The target was the ANTAR domain-containing protein from Mycobacterium avium complex.

Target sequence: MEAANSPLLDHGELVGVVHCVKEVSESSQLLAEVAREVERGDSWDPAELLHTLEAVSAVEASLYAQRQESLALENKQLMRAIETRDVIGQAKGVLMERFNIDAGGAFGLLTRLSQQTNTRVEQIARTLVETKRPPRSA

Starting nanobody, numbered sequentially along its chain: EVKLVESGGGLVQPGGSLRLSCAASGSISILILMGWYRQTPGKQRDLVADIIITSRLKYGDSVKGRFTISRDNTKNTVYLQMNSLKPEDTAVYYCYGDDLSLDEYWGQGTQVTVSS

Backbone model:
């Protein structure tokens, strides 16, 4: 979630920012209070309104920055998981071809080797994929 | 480095039996596959049998039903029980194996002679 910008003062942006913080308990209460004061037409200092809007903007900037960091971390974790799955799939192919076994047998072999070497399956798989040995002819 | 040492070869009459053994030793001895090839003079090495660490077996056509391969993973040792031996089984029998990097290792060979 991202709200870190001064454009809160753009005429369309104020409304958008209010909708974005709607589910944040304390920020929603602050925004609802501002809306009620504007609706009542109370005499209030424009500087105090600007200060309140700046406080909301700071909260939204913090929430957006935190969400962006969380999404970046999640994306990094997902990309690593995809890469790990890919290298395991390639290693299964190497074993299937080298030893003339099916995919289930190849995965069973990987897990057996992982257990015997006390090494993660993905590291076993990387070693096999990095090997440039030609297929056995007979 | 892995070293493969064969034993159990010799002279036997037709119809007889022999048991070959091959022990792997060295600083790294995890072998995915262990097995036996044989070679007669002037010919290429032929697969006799192999076995992977998960117990999948493979035999050459000419030895099916007569030979049995087995493996002791705790001792890194492969065995070949050869029954109903025929003169055409006469050859040098080589132990071989693949390690985790798929590098091949070969023993020095043991002579098996089947003769009346």
């Amino acid at each position: 979630m991202e709200a870190a910008n001064s454009p809160l003062l753009d005429h369309g942006e104020l409304v958008g920012v209010v909708h974005c913080v709607k589910e944040v308990s304390e920020s929603s209460q602050l925004l609802a209070e501002v809306a009620r004061e504007v609706e009542r037409g109370d005499s209030w200092d424009p500087a105090e309104l600007l200060h309140t809007l700046e406080a909301v903007s700071a909260v939204e900037a913090s929430l957006y920055a935190q969400r962006q960091e969380s999404l970046a971390l999640e994306n990094k974790q997902l990309m690593r998981a995809i890469e790990t799955r890919d290298v395991i799939g390639q290693a299964k192919g190497v074993l299937m071809e080298r030893f003339n076994i099916d995919a289930g047998g190849a995965f069973g072999l990987l897990t057996r080797l992982s257990q015997q070497t006390n090494t993660r399956v993905e590291q076993i798989a990387r070693t096999l994929v990095e090997t440039k040995r030609p297929p056995r002819s007979a | 480095e892995v070293k493969l040492v064969e034993s159990g070869g010799g002279l036997v009459q037709p119809g007889g039996s022999l048991r070959l053994s091959c022990a792997a030793s060295g600083s790294i001895s995890i072998l995915i596959l262990m097995g036996w090839y044989r070679q007669t003079p002037g010919k290429q090495r032929d697969l006799v049998a192999d076995i992977i660490i998960t117990s999948r077996l493979k035999y050459g056509d000419s030895v099916k039903g007569r030979f049995t391969i087995s493996r002791d993973n705790t001792k890194n040792t492969v065995y070949l029980q050869m029954n109903s031996l025929k003169p055409e089984d006469t050859a040098v029998y080589y132990c071989y194996g693949d390690d985790l990097s798929l590098d091949e290792y070969w023993g020095q060979g043991t002579q098996v002679t089947v003769s009346s």

All structures and changes in binding described here were computed predictions, not measurements.

## Round 1: Ser101

The first mutation put proline in place of Ser101, a CDR3 residue whose backbone hydrogen-bonded to the target's Thr131. The variant was predicted to bind more tightly and became the reference, the design on which further mutations were made. Proline kept the hydrogen bond, while the binder's Leu102 lost its contact with that threonine. These contacts did not explain the gain, though proline may have stiffened the loop in a useful shape.

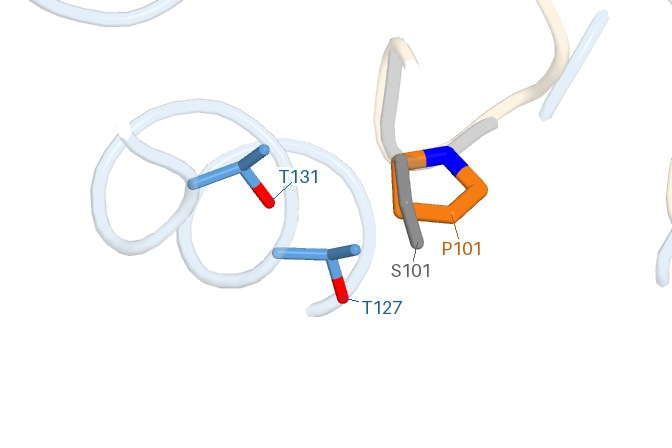
Proline (orange) in place of Ser101 (gray), with target residues Thr127 and Thr131 (blue). Each close-up shows one of several predicted models, with close polar atoms joined by dashes; the description keeps to bonds found in a majority of the models.

## Round 2: Ile52, Thr54 and Pro101

Aspartate went in place of Ile52, valine in place of Thr54 and threonine in place of Pro101. In CDR2, Ile52 had touched target Phe99 and Ile101, and Thr54 target Leu109 and Arg112; Pro101 had bonded to target Thr131. Predicted binding was far weaker, and the reference stood. No reliable complex emerged. Burying aspartate's charge among hydrophobic side chains was one plausible cause.

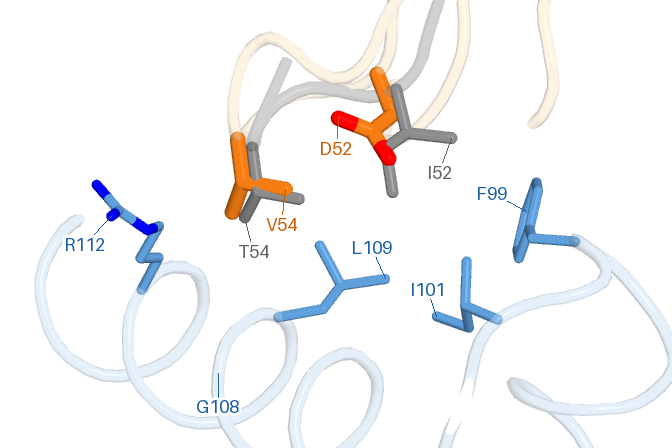
Valine in place of Thr54 and aspartate in place of Ile52, with target Phe99, Ile101, Leu109 and Arg112.

## Round 3: Leu100

Tyrosine was tried in place of Leu100, which lay in CDR3 against the target's helical residues Leu113 and Ile124. This design was predicted to bind more tightly, and it became the reference. Tyrosine kept both contacts, reached target Thr127 and Leu128, and hydrogen-bonded to that threonine. Its larger ring probably covered more of this mostly hydrophobic surface.

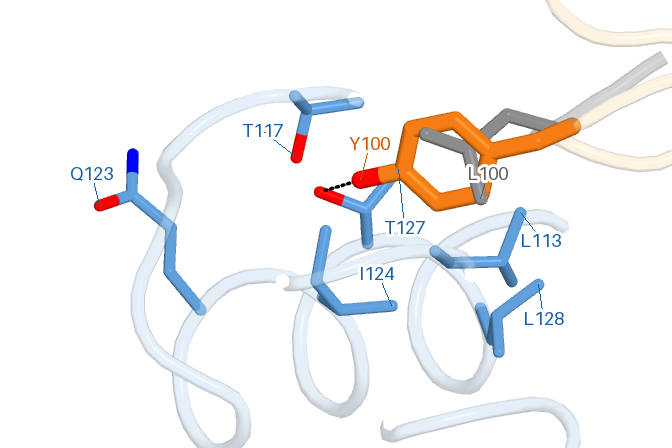
Tyrosine in place of Leu100, with target Leu113, Ile124, Thr127 and Leu128.

## Round 4: Tyr100

Next came glutamine in place of Tyr100, whose ring spanned target Leu113, Ile124, Thr127 and Leu128. The variant was predicted to bind far more weakly and was dropped. It could not be placed on the target with confidence. Glutamine can form hydrogen bonds too, so the loss suggested that nonpolar bulk mattered more here.

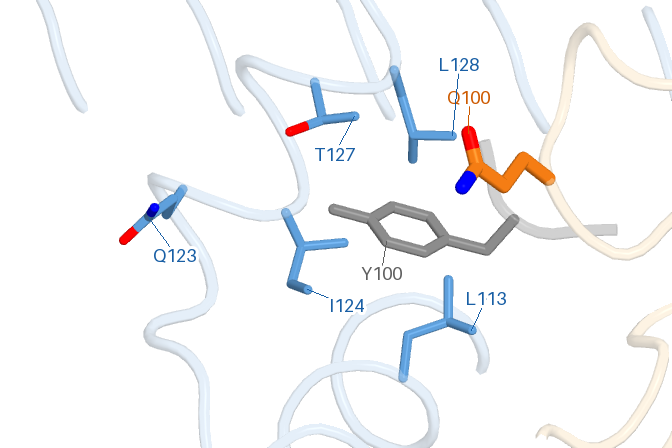
Glutamine in place of Tyr100, laid onto the reference pose, with target Leu113, Ile124, Thr127 and Leu128.

## Round 5: Ile30

In CDR1, histidine went in place of Ile30, which rested on target Leu113 and Gln116. Much weaker binding was predicted, leaving the reference unchanged. Histidine touched target Thr117 instead of either former partner. The more polar ring was probably a poor substitute for isoleucine against the target's leucine.

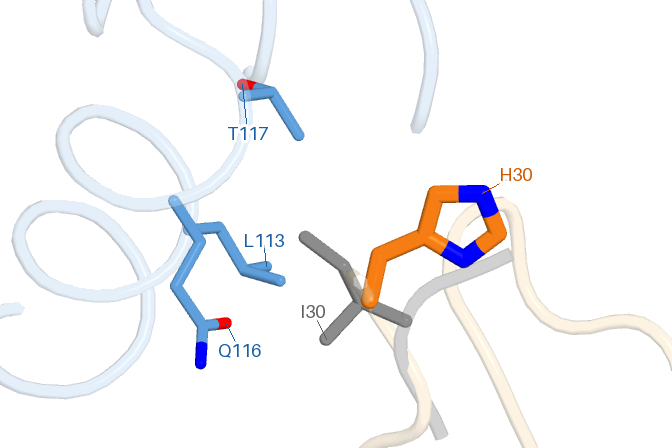
Histidine in place of Ile30, with target Leu113, Gln116 and Thr117.

## Round 6: Ile30, Leu33 and Ile53

This round put glutamate in place of Ile30 and valine in place of both Leu33 and Ile53. On the target, the first had touched Leu113 and Gln116, the second Phe99 and the third Arg112. The combination was predicted to bind far more weakly and was set aside. Its binding geometry was uncertain, and either the new charge or the shorter side chains could have spoiled the packing.

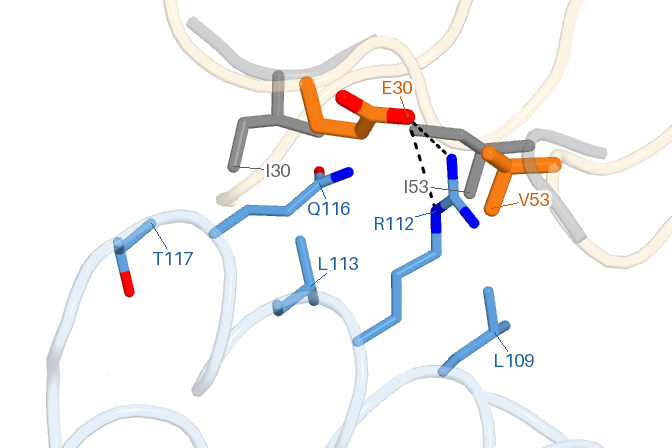
Glutamate in place of Ile30 and valine in place of Ile53, with target Arg112, Leu113 and Gln116.

## Round 7: Asp98, Asp103 and Glu104

CDR3 received isoleucine in place of Asp98, glutamate in place of Asp103 and aspartate in place of Glu104. Asp98 and Glu104 had formed salt bridges with target Arg98; Asp98 also touched target Phe99, and Asp103 grazed target Arg133. The resulting nanobody was predicted to bind more tightly, and all three mutations entered the reference.

Ile98 lay against target Arg98 and Phe99, Glu103 had no stable partner, and Asp104 only brushed target Arg98. The binder's Leu102 lost its packing and backbone hydrogen bond with that arginine. A hydrophobic neighbor for target Phe99 may have outweighed the lost salt bridges, but no mutation was tested alone.

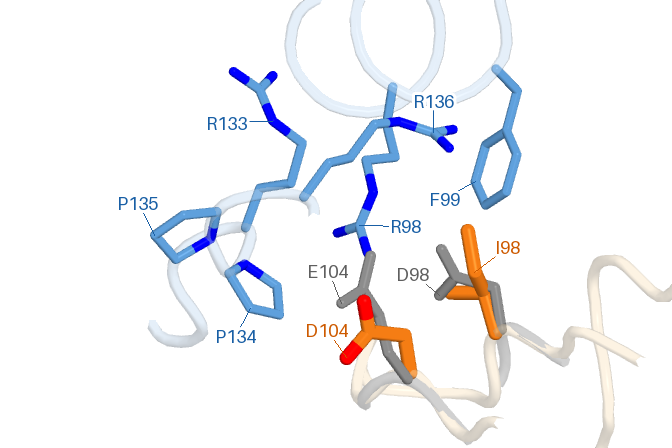
Isoleucine in place of Asp98 and aspartate in place of Glu104, with target Arg98, Phe99 and Arg133.

## Round 8: Leu33, Ile53 and Pro101

Glutamate went in place of Leu33, valine in place of Ile53 and leucine in place of Pro101. Leu33 had touched target Phe99, Ile53 had held target Arg112 through packing and a backbone hydrogen bond, and Pro101 had met target Thr127 and Thr131. Predicted binding weakened sharply, so the reference stayed. No trustworthy pose was found, although a charge beside the target's phenylalanine was a reasonable suspect.

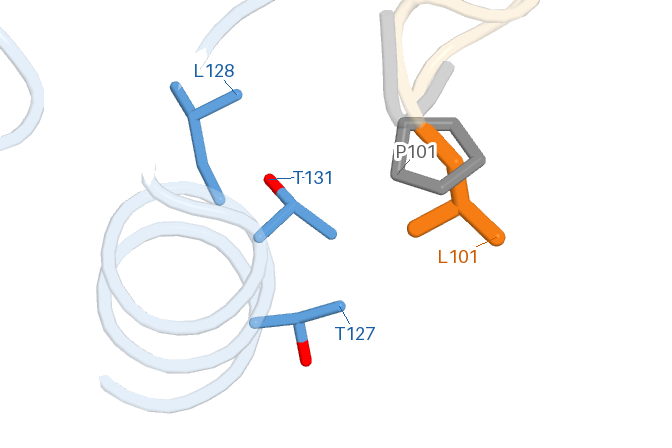
Leucine in place of Pro101, with target Thr127, Leu128 and Thr131.

## Round 9: Lys58, Tyr100 and Asp104

The mutations were histidine in place of Lys58, methionine in place of Tyr100 and asparagine in place of Asp104. Lys58 and Asp104 had only skimmed target Asn100 and Arg98, respectively, whereas Tyr100 covered the patch around target Ile124. This variant was predicted to bind much more weakly and was discarded. It had no dependable docked structure. Losing the broad ring seemed the likeliest cause, though the other changes may have contributed.

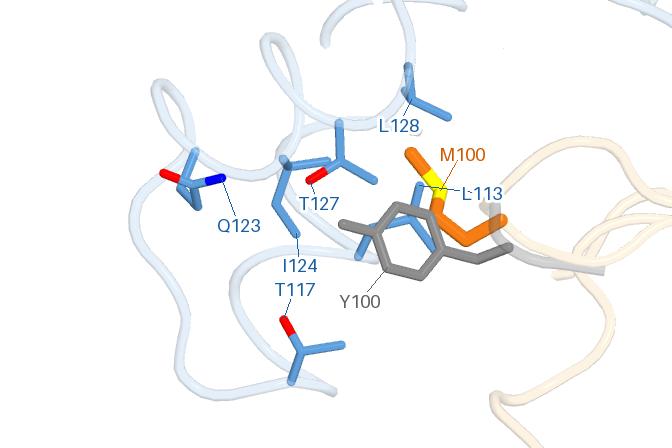
Methionine in place of Tyr100, laid onto the reference pose, with target Leu113, Ile124 and Leu128.

## Round 10: Ile30, Ile53 and Tyr100

Aspartate was put in place of Ile30, alanine in place of Ile53 and glutamate in place of Tyr100. Ile30 had touched target Leu113 and Gln116, Ile53 target Arg112, and Tyr100 the patch around target Ile124. The prediction was for far weaker binding, and none was kept. The complex could not be modelled confidently, perhaps because two hydrophobic partners of target Leu113 had become acids.

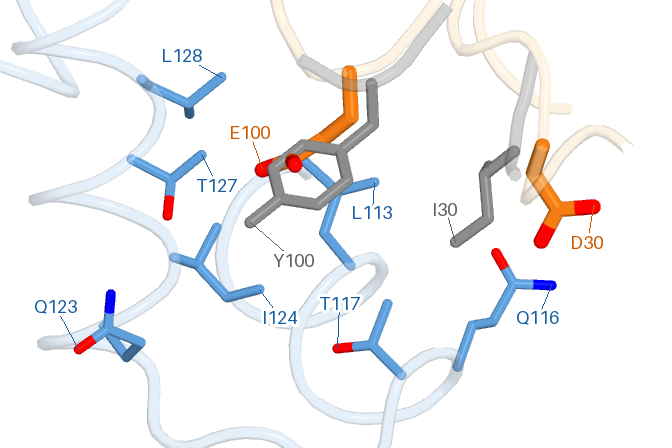
Glutamate in place of Tyr100 and aspartate in place of Ile30, laid onto the reference pose, with target Leu113, Gln116 and Ile124.

## Round 11: Leu102

Isoleucine went in place of Leu102, a CDR3 residue touching target Phe99 and Leu128. Predicted binding was about the same, and the reference kept leucine. Isoleucine still met target Leu128 but traded target Phe99 for Arg98. The site apparently tolerated different branching in a hydrophobic side chain of equal size.

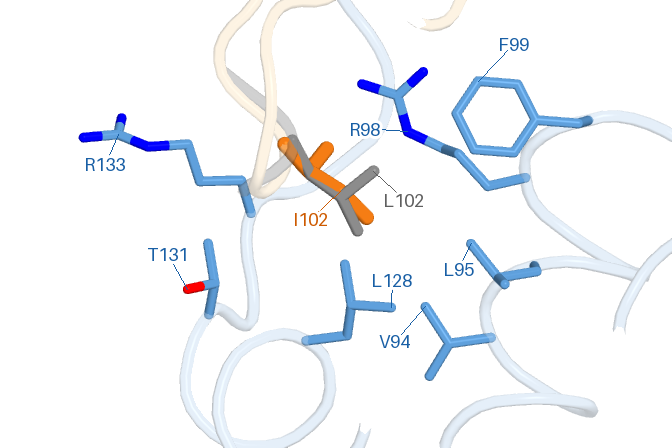
Isoleucine in place of Leu102, with target Arg98, Phe99 and Leu128.

## Round 12: Ile53

Methionine was tried in place of Ile53, which leaned on target Arg112 and hydrogen-bonded to it through the backbone. The variant was predicted to bind about as tightly as the reference and was not adopted. Methionine kept those interactions and reached target Leu109, Leu113 and Gln116, but the binder's Ile30 lost contact with target Leu113. The gains and the loss may have cancelled.

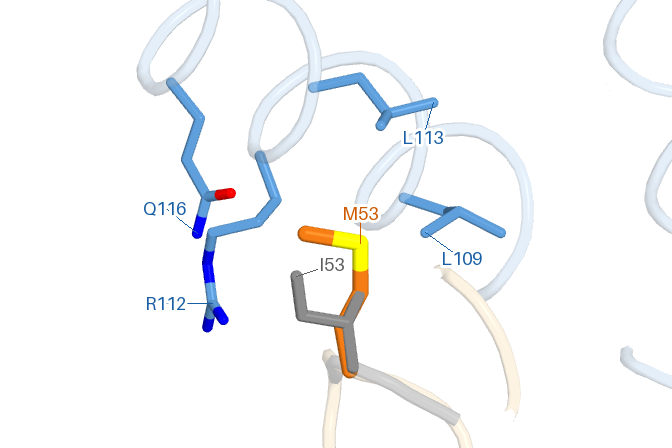
Methionine in place of Ile53, with target Leu109, Arg112, Leu113 and Gln116.

## Round 13: Leu33, Tyr96 and Asp104

Serine went in place of Leu33, phenylalanine in place of Tyr96 and glutamate in place of Asp104. Leu33 had rested on target Phe99, while the other two lightly touched target Arg98. This design was predicted to bind more weakly, so the reference held. Ser33 still met target Phe99, Phe96 made no lasting contact, and Glu104 regained its salt bridge to target Arg98. That bridge may not have made up for a smaller, polar residue against the target's ring.

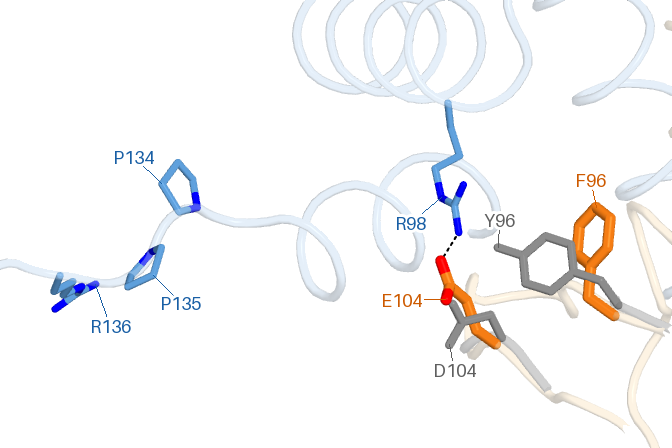
Glutamate in place of Asp104 and phenylalanine in place of Tyr96, with target Arg98 and Arg136.

## Round 14: Thr54, Tyr100 and Glu103

This round put isoleucine in place of Thr54 and leucine in place of both Tyr100 and Glu103. Thr54 had touched target Leu109 and Arg112, Tyr100 had covered the patch around target Ile124, and Glu103 had lacked a steady partner. Weaker binding was predicted, and the mutations were dropped.

Ile54 kept the same partners and Leu103 reached target Arg133. The binder's Ile52 gained target Leu109, and its Leu102 regained a backbone hydrogen bond to target Arg98. However, Leu100 touched only target Ile124 and Leu128, and Pro101 lost target Thr127. Removing the tyrosine plausibly outweighed the additions, consistent with round 3.

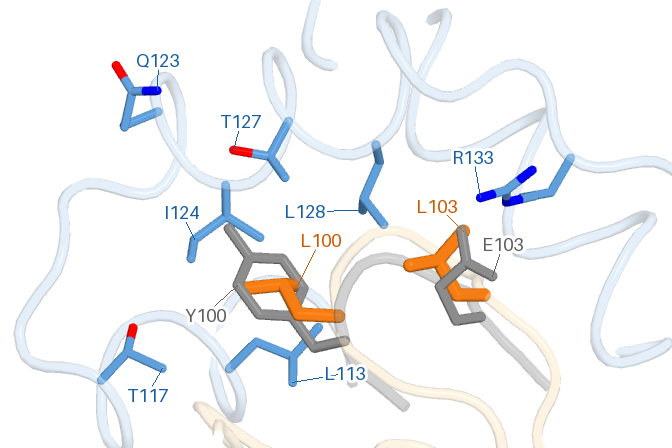
Leucine in place of both Tyr100 and Glu103, with target Leu113, Ile124, Thr127, Leu128 and Arg133.

## Round 15: Leu33, Ile52 and Thr54

Isoleucine went in place of Leu33, and proline in place of both Ile52 and Thr54. The first two had touched target Phe99, and Thr54 target Leu109 and Arg112. The variant was predicted to bind far more weakly and was not kept. No convincing complex was obtained; two closely spaced prolines may have distorted CDR2.

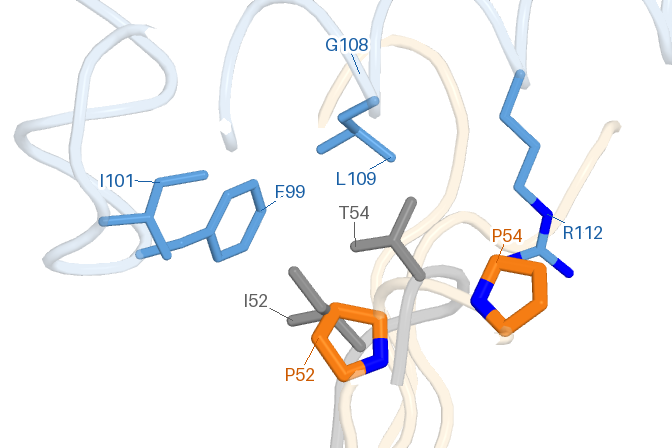
Proline in place of both Thr54 and Ile52, with target Phe99, Leu109 and Arg112.

## The final design and what the predictions favored

The best design came from round 7 and carried Ile98, Tyr100, Pro101, Glu103 and Asp104. It was predicted to bind far more tightly than the starting nanobody, with moderate confidence in its modelled interface.

Final sequence: EVKLVESGGGLVQPGGSLRLSCAASGSISILILMGWYRQTPGKQRDLVADIIITSRLKYGDSVKGRFTISRDNTKNTVYLQMNSLKPEDTAVYYCYGIDYPLEDYWGQGTQVTVSS

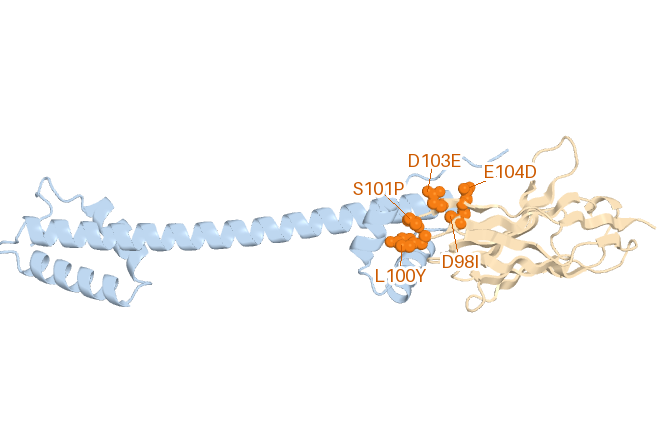
The final complex, with the target pale blue, the binder pale orange and side chains that differ from the start as orange spheres.

The predictions favored hydrophobic coverage of the target's helices. The binder's Ile32, Leu33, Ile52, Ile98 and Leu102 surrounded target Phe99, whose backbone hydrogen-bonded to binder Arg56. Binder Ile30 and Ile32 covered target Leu113, while Ile53 and Thr54 met target Arg112. Tyrosine was the best residue tried at binder position 100, spanning target Leu113, Ile124, Thr127 and Leu128, and proline was preferred to serine beside it. Binder positions 53 and 102 tolerated methionine and isoleucine, respectively, and salt bridges to target Arg98 appeared dispensable.

The clearest changes to avoid in the binder were histidine at 30 and glutamine at 100. Combined mutations also argued, less directly, against acids at 30, 33, 52 or 100 and prolines at 52 and 54.